# A nanobody against a Bacillales GNAT acetyltransferase domain

The target is an acetyltransferase (GNAT) domain-containing protein from Bacillales.

Target sequence: MQYYKLQAEELKELGYLNNEVVFGIDQFIGNPNLFNKGYGTIMVCKFIELIINITDAEIIIVDPEFSNERAIRCYEKCGFTKVKTINNESALLMEFINTEI

Starting nanobody, numbered sequentially along the chain: QVQLQESGGGLVQAGGSLRLSCAASERISSFYRMGWFRQAPGREREFLAQIKLKTGRTYYAESVKDRTTISRDNAKNTVYLEMNNLNADDTGIYFCAASRRLTTADPSAMDYWGQGTQVTVSS

The predicted pose of the binder on its target:
């Protein structure tokens, strides 16, 4: 899994304020069986904690395919909430809010 | 019922400053964020500033960030907007707004709105 900070164009496109600190996650899944057994959830939750601890992220986002119910549930277990559909309704924007900053 | 009441509007000279107040009918710490918007005649309502009420972190529209300050007084249940170096383009109705929702992906998506206060900038 990799993370990246959203730039001004991406913030505006998604509706975020210019000075919000928003990070995205690109998930790399090399073993889909781990995802089905809840290991994906553990990995995602630990990765969120890492991002919060080493960056100034206010918001972390993911954009699973709208039809990917397992990924959506995994993110919800880690504290993500659904926001809106994007990319011509093919993806679901979800966000994790760091309420401490 | 949540009520937000703006005050401090009126006629201001160009180059002058404004200080608006927004008194809430309940403790402002019950909201996630509060903010200020304005609407000039014939234009859409525009975001000016917001504050997250738990942490006090502030956000500003790029067009006004160098001359604008949002602040709060938890004891008075009040949020303030100060804006300096006013010009004619600052004329409009200024609105206070608040939300309990955690998202900021649409800053204008607020749950509660004040009635607005008119600010008119003269030369």
């Amino acid at each position: 899994m990799q993370y990246y900070k959203l730039q001004a164009e991406e913030l505006k496109e998604l509706g975020y304020l210019n000075n919000e600190v928003v990070f995205g996650i690109d998930q790399f899944i090399g073993n889909p069986n781990l995802f089905n057994k809840g290991y994906g959830t553990i990995m995602v939750c630990k990765f969120i904690e890492l991002i919060i601890n080493i960056t100034d992220a206010e918001i972390i986002i993911v954009d699973p395919e709208f039809s990917n119910e397992r990924a959506i549930r995994c993110y919800e277990k880690c504290g993500f909430t659904k926001v809106k559909t994007i990319n011509n309704e093919s993806a679901l924007l979800m966000e994790f809010i760091n309420t401490e900053i | 019922q949540v009520q937000l009441q703006e005050s401090g509007g009126g006629l201001v000279q160009a180059g002058g400053s404004l200080r608006l107040s927004c008194a809430a009918s309940e403790r402002i710490s019950s909201f996630y964020r509060m903010g200020w918007f304005r609407q000039a005649p014939g234009r859409e309502r525009e975001f000016l500033a917001q504050i997250k009420l738990k942490t006090g972190r502030t956000y500003y529209a790029e067009s006004v960030k160098d001359r604008t300050t949002i602040s709060r007084d938890n004891a008075k249940n009040t949020v303030y907007l100060e804006m300096n170096n006013l010009n004619a383009d600052d004329t409009g109705i200024y609105f206070c707004a608040a939300s309990r929702r955690l998202t900021t992906a649409d800053p204008s998506a607020m749950d509660y709105w004040g009635q607005g206060t008119q600010v008119t900038v003269s030369s």

All structures and binding effects described here are computed predictions, not experimental measurements.

## CDR2 and its neighbours against the target's loops

Grafting Q50F and Y59L onto the starting design, the first reference, is predicted to loosen its grip on the target greatly. Both original CDR2 residues rest against target L17, and the tyrosine also lies along target N19, E20 and E58, hydrogen bonding to E58. The mutations remove polar groups beside a largely polar surface, which may explain why no reliable binding pose emerges.

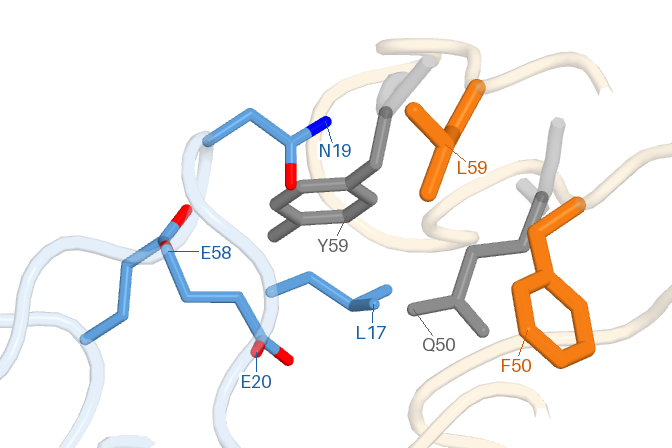
Binder Q50F and Y59L near target L17, N19, E20 and E58, with old side chains gray, new ones orange and target residues blue. In every panel, a dashed line is a polar contact in that particular model; only those that persist from model to model count as bonds in the text.

Should the binder carry L102N and A105V, its predicted affinity falls steeply. In the reference, these CDR3 positions pack against target T99 and Y16, respectively. Asparagine makes the first contact polar and valine enlarges the second, but the complex is too uncertain to show which matters.

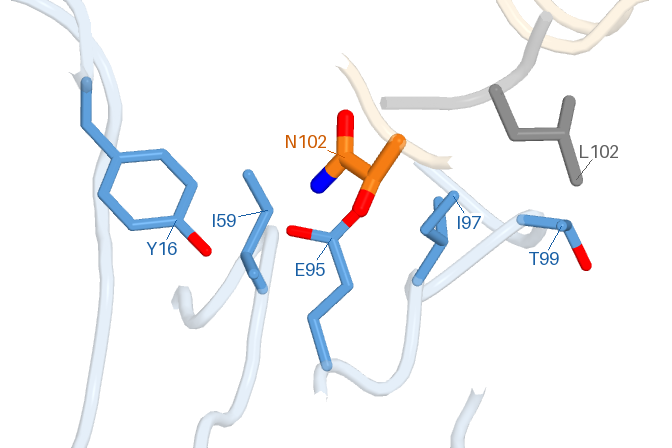
Binder L102N among target Y16, I59, E95, I97 and T99.

The Y32V and T55N variant of the reference is modelled as much the weaker binder. Binder Y32, in CDR1, only grazes target I97, whereas binder T55 packs against target I101 and hydrogen bonds to its backbone. Disturbing this hold on the target's C-terminus is a possible cause, though the variant has no dependable pose to confirm it.

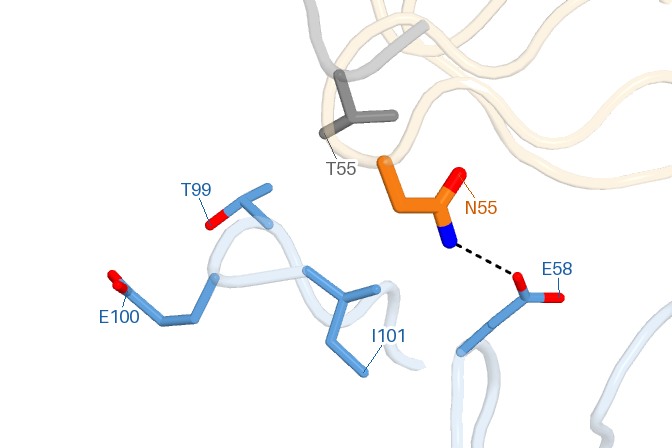
Binder T55N near target E58, T99, E100 and I101.

Relative to the reference, Y59L with A105G sharply weakens the predicted association. Leucine cannot make the tyrosine's hydrogen bond to target E58, and glycine lacks the methyl group that alanine offers target Y16. The binder's placement becomes uncertain, and the starting design remains the reference.

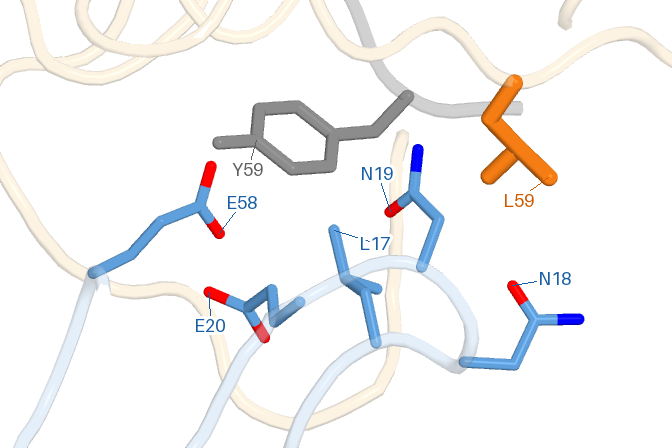
Binder Y59L beside target L17, N18, N19, E20 and E58.

Grafting Y59G and A105V onto the reference greatly improves its predicted grip. The pose shifts, and binder G59 only brushes target L17 and N19. Where alanine met target Y16, binder V105 packs against target G15 and L17 and forms a backbone-to-backbone hydrogen bond with G15.

Elsewhere, target E20 gains a hydrogen bond from binder Q50 and a salt bridge from binder K52, while binder Y32 settles against target I97. Binder K54 and T55 release target E100 and I101. Removing the tyrosine ring plausibly lets the binder reseat itself around the target's G15–E20 loop. Neither mutation is tested alone, however, and the same valine fares badly alongside L102N. This design becomes the reference.

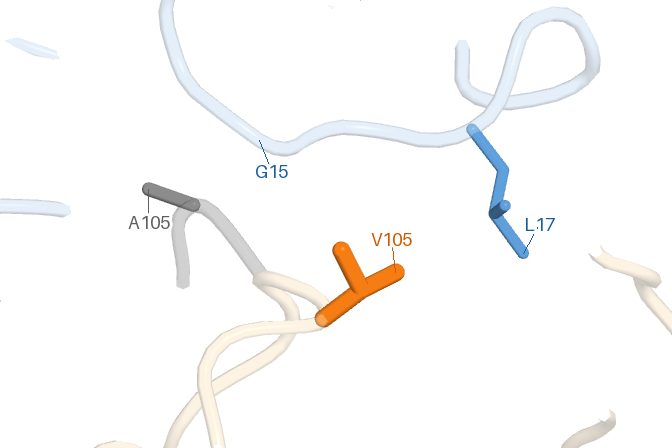
Binder A105V beside target G15 and L17, with the old binder laid onto the new pose.

## The charged contacts

Should the binder carry G59R and L102M, its computed affinity drops far below that of the new reference. Binder L102 now packs against target T81 and E95, and methionine replaces its branched shape with a more flexible chain. Arginine might seem suited to the acidic target residues nearby, but the shifted pose may leave little room at binder position 59. No trustworthy pose is available to test either idea.

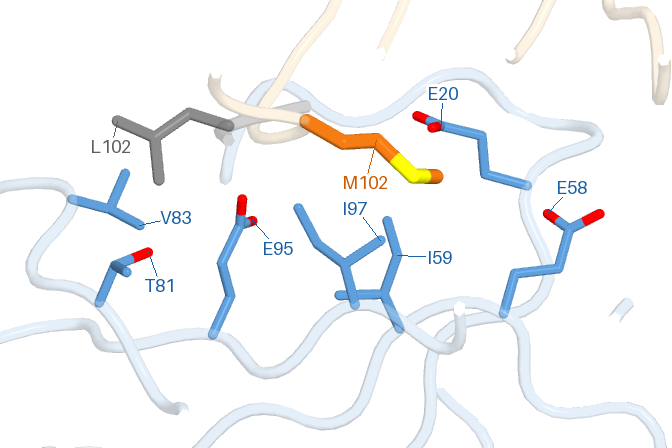
Binder L102M with target E20, E58, I59, T81, V83, E95 and I97.

Built from the reference, the Y32N and R57V variant is predicted to be by far the weaker binder. In the reference, binder Y32 leans on target I97, and binder R57 forms salt bridges with target E20 and E58. Valine has neither the charge nor the reach for those bridges, a likely reason that the design finds no settled position, although asparagine may also cost nonpolar contact.

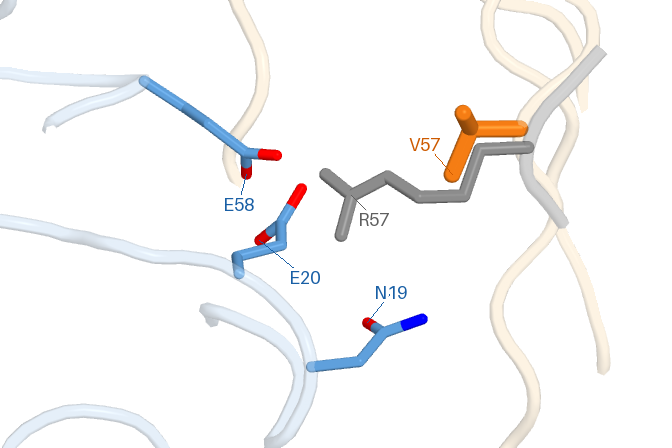
Binder R57V near target N19, E20 and E58.

Relative to the reference, T58S with D106Q greatly weakens the modelled association. Binder S58 keeps the backbone hydrogen bond that threonine makes to target N19. Binder D106, however, packs against target K84 and pairs with its charge, whereas neutral glutamine only skims target V83 and K84. Binder T103 also loses its packing against target E95. The missing salt bridge is the most direct explanation, though the serine may contribute.

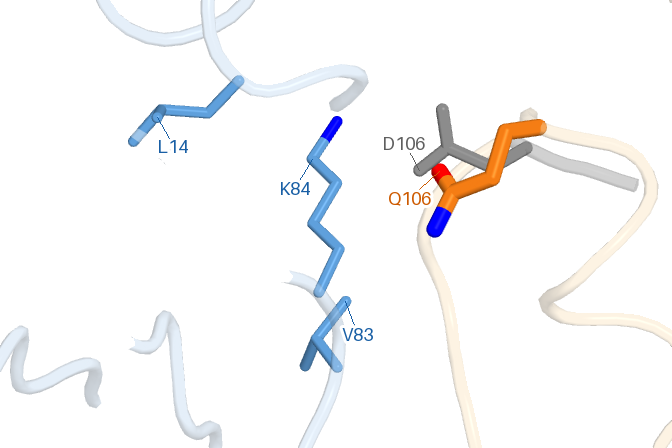
Binder D106Q near target L14, V83 and K84.

Grafting Q50R and L102K onto the reference severely loosens its predicted grip. Binder Q50 lies against target L17 and hydrogen bonds to target E20, while binder L102 covers target T81 and E95. Each mutation offers a positive charge to a glutamate, yet no reliable complex results. Complementary charge is apparently not enough, perhaps because these longer side chains do not fit.

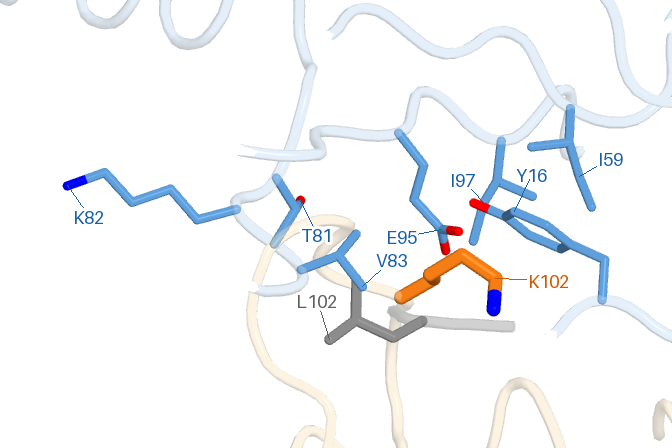
Binder L102K near target T81, V83, E95 and I97, with the variant laid onto the reference pose.

Should the binder carry R57E and T103I, its affinity is expected to fall sharply. Glutamate would put a negative charge where arginine bridges target E20 and E58. Binder T103 nestles against target I59, E95 and I97, hydrogen bonding to E95 through both backbone and side chain, and isoleucine has no hydroxyl for the latter bond. Either change could account for the lack of a credible pose.

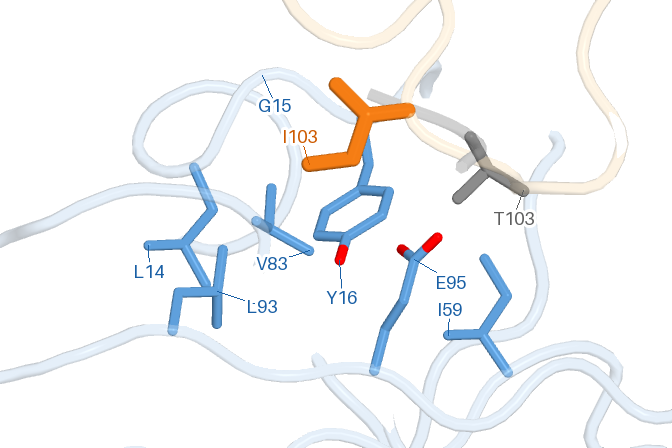
Binder T103I among target G15, Y16, I59, V83, L93 and E95.

## CDR3 between loop and strands, and the flanking CDRs

The K52Y and T104W variant of the reference is computed to be much the weaker binder. Binder K52 forms salt bridges with target E20 and E58, which tyrosine cannot reproduce. Binder T104 sits against target G15 and Y16, where tryptophan may be too bulky. The new contacts cannot be assigned with confidence.

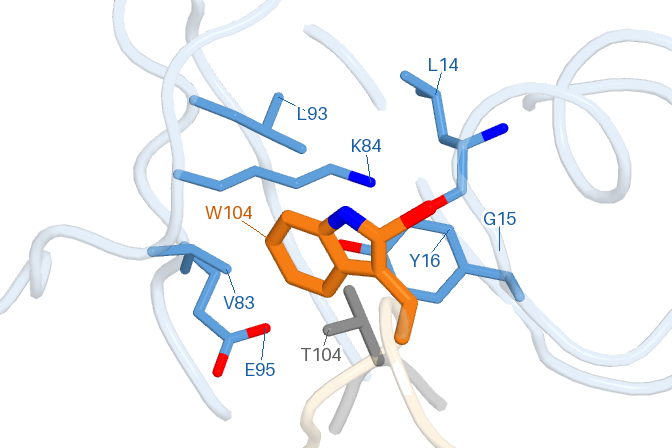
Binder T104W among target L14, G15, Y16, V83, K84, L93 and E95.

Relative to the reference, K54N with T103M weakens the predicted association by a wide margin. Binder position 54 merely trades a glancing contact with target T99 for one with I101. Binder M103 still meets target I59 and I97 and keeps the backbone bond to target E95, but loses threonine's packing and side-chain hydrogen bond with that glutamate.

Although binder Y32 gains contact with target T99, binder K52 loses its bridge to target E20, and binder D106 its packing against target K84. The pattern suggests that nonpolar contact alone cannot replace the threonine.

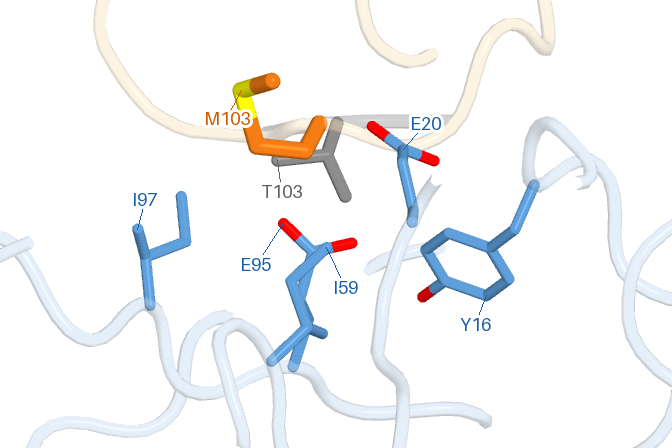
Binder T103M among target Y16, E20, I59, E95 and I97.

Grafting K52Y and G59W onto the reference greatly loosens its modelled grip. Tyrosine again removes the charge that pairs with target E20 and E58, while tryptophan adds a large ring where glycine lightly touches target L17 and N19. Lost attraction and crowding are both plausible, but the pose is too doubtful to separate them.

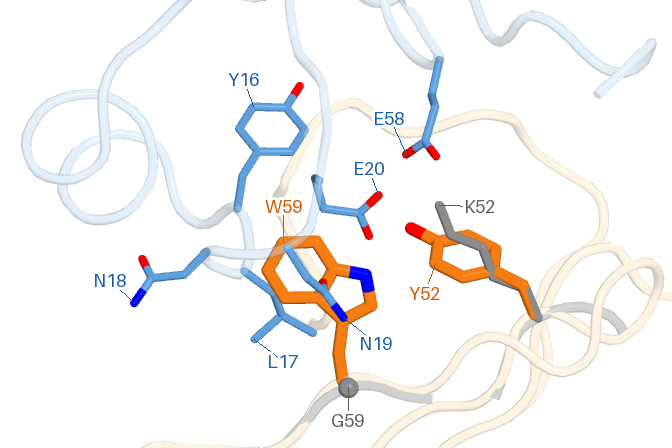
Binder K52Y and G59W near target L17, N19, E20 and E58, with the variant laid onto the reference pose.

Should the binder carry T103S and V105S, its predicted affinity falls a long way. Binder S103 keeps the backbone bond to target E95 and the contact with I59, but its hydroxyl bonds to target E20 instead of E95, and it packs against target Y16 instead of E95 and I97. Binder S105 adds a hydrogen bond to the backbone of target G15 while giving up valine's packing against G15 and L17.

Binder Q50 also loses its bond to target E20, and binder T104 its contact with target G15. The new hydrogen bonds seem not to repay what the smaller side chains surrender.

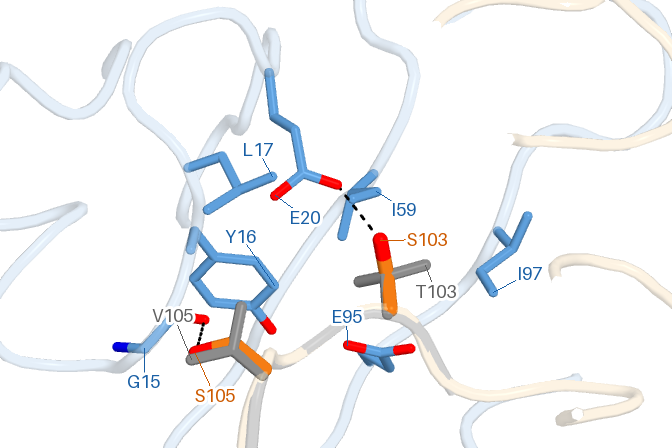
Binder T103S and V105S with target G15, Y16, L17, E20, I59, E95 and I97.

Built from the reference, the Y32L and V105I variant is predicted to be the stronger binder. Binder L32 only grazes target I97, where tyrosine packed against it. Binder I105 keeps valine's backbone bond to target G15 and its packing against G15 and L17. Isoleucine's extra carbon may fill this spot better, but the contacts do not themselves explain the gain, and either mutation could be responsible. Both are carried into the new reference.

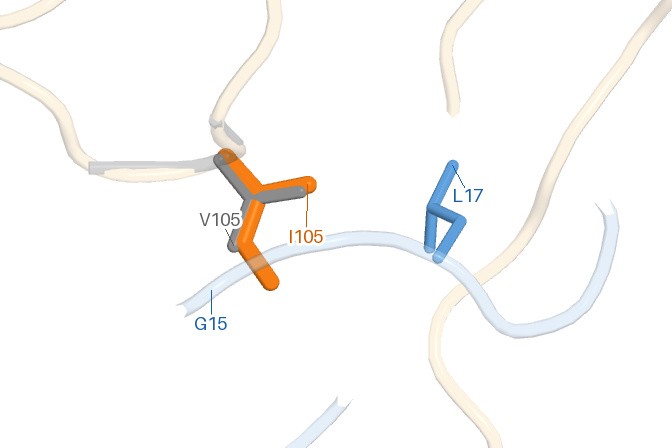
Binder V105I beside target G15 and L17.

Relative to this reference, L102T with D106E greatly weakens the computed association. Binder L102 spans target T81, V83 and E95, whereas the shorter threonine reaches only V83. Binder E106 preserves the packing and salt bridge with target K84. Binder L32, K54 and T55 gain packing against target I97, T99 and I101, respectively, without making up the difference. Reduced coverage of the strands is a likely cause, though the longer glutamate may also carry a cost. Neither mutation is kept.

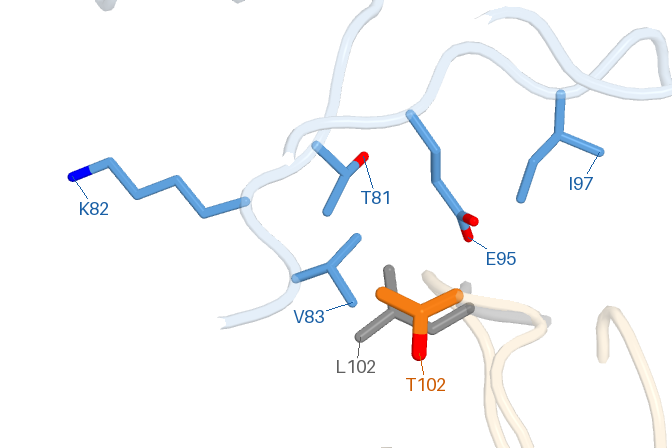
Binder L102T among target T81, K82, V83, E95 and I97.

## The interface as a whole

The best design carries Y32L, Y59G and A105I relative to the starting nanobody and is predicted to bind far more strongly, with a confidently modelled interface.

Final sequence: QVQLQESGGGLVQAGGSLRLSCAASERISSFLRMGWFRQAPGREREFLAQIKLKTGRTGYAESVKDRTTISRDNAKNTVYLEMNNLNADDTGIYFCAASRRLTTIDPSAMDYWGQGTQVTVSS

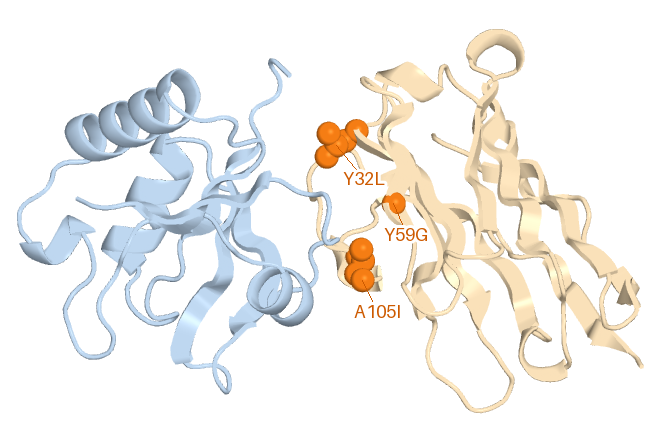
The whole final complex, with the target pale blue, the binder pale orange and the side chains that differ from the start as orange spheres.

The predictions favor a binder that meets the target's acidic loops with CDR2. Binder K52 and R57 supply positive charge to target E20, with R57 also reaching target E58. Binder Q50 hydrogen bonds to target E20 and joins framework F47 against target L17, while binder T58 and K54 hydrogen bond to target N19 and T99. Glycine is favored at binder position 59, in company with a branched nonpolar residue at 105.

In the binder's CDR3, the preferred side chains are leucine at 102 across the target's strands, threonine at 103 for both packing and a hydroxyl bond to target E95, and compact threonine at 104. Isoleucine or valine at 105 suits target G15 and L17, and aspartate at 106 pairs with target K84.

Because the mutations come in pairs, these individual preferences are inferences. Taken together, the predictions argue against removing the charges at binder positions 52, 57 and 106, placing bulky residues at 50 or 104, restoring bulk at 59 in the shifted pose, or exchanging the nonpolar packing at 102 and 105 for polar groups.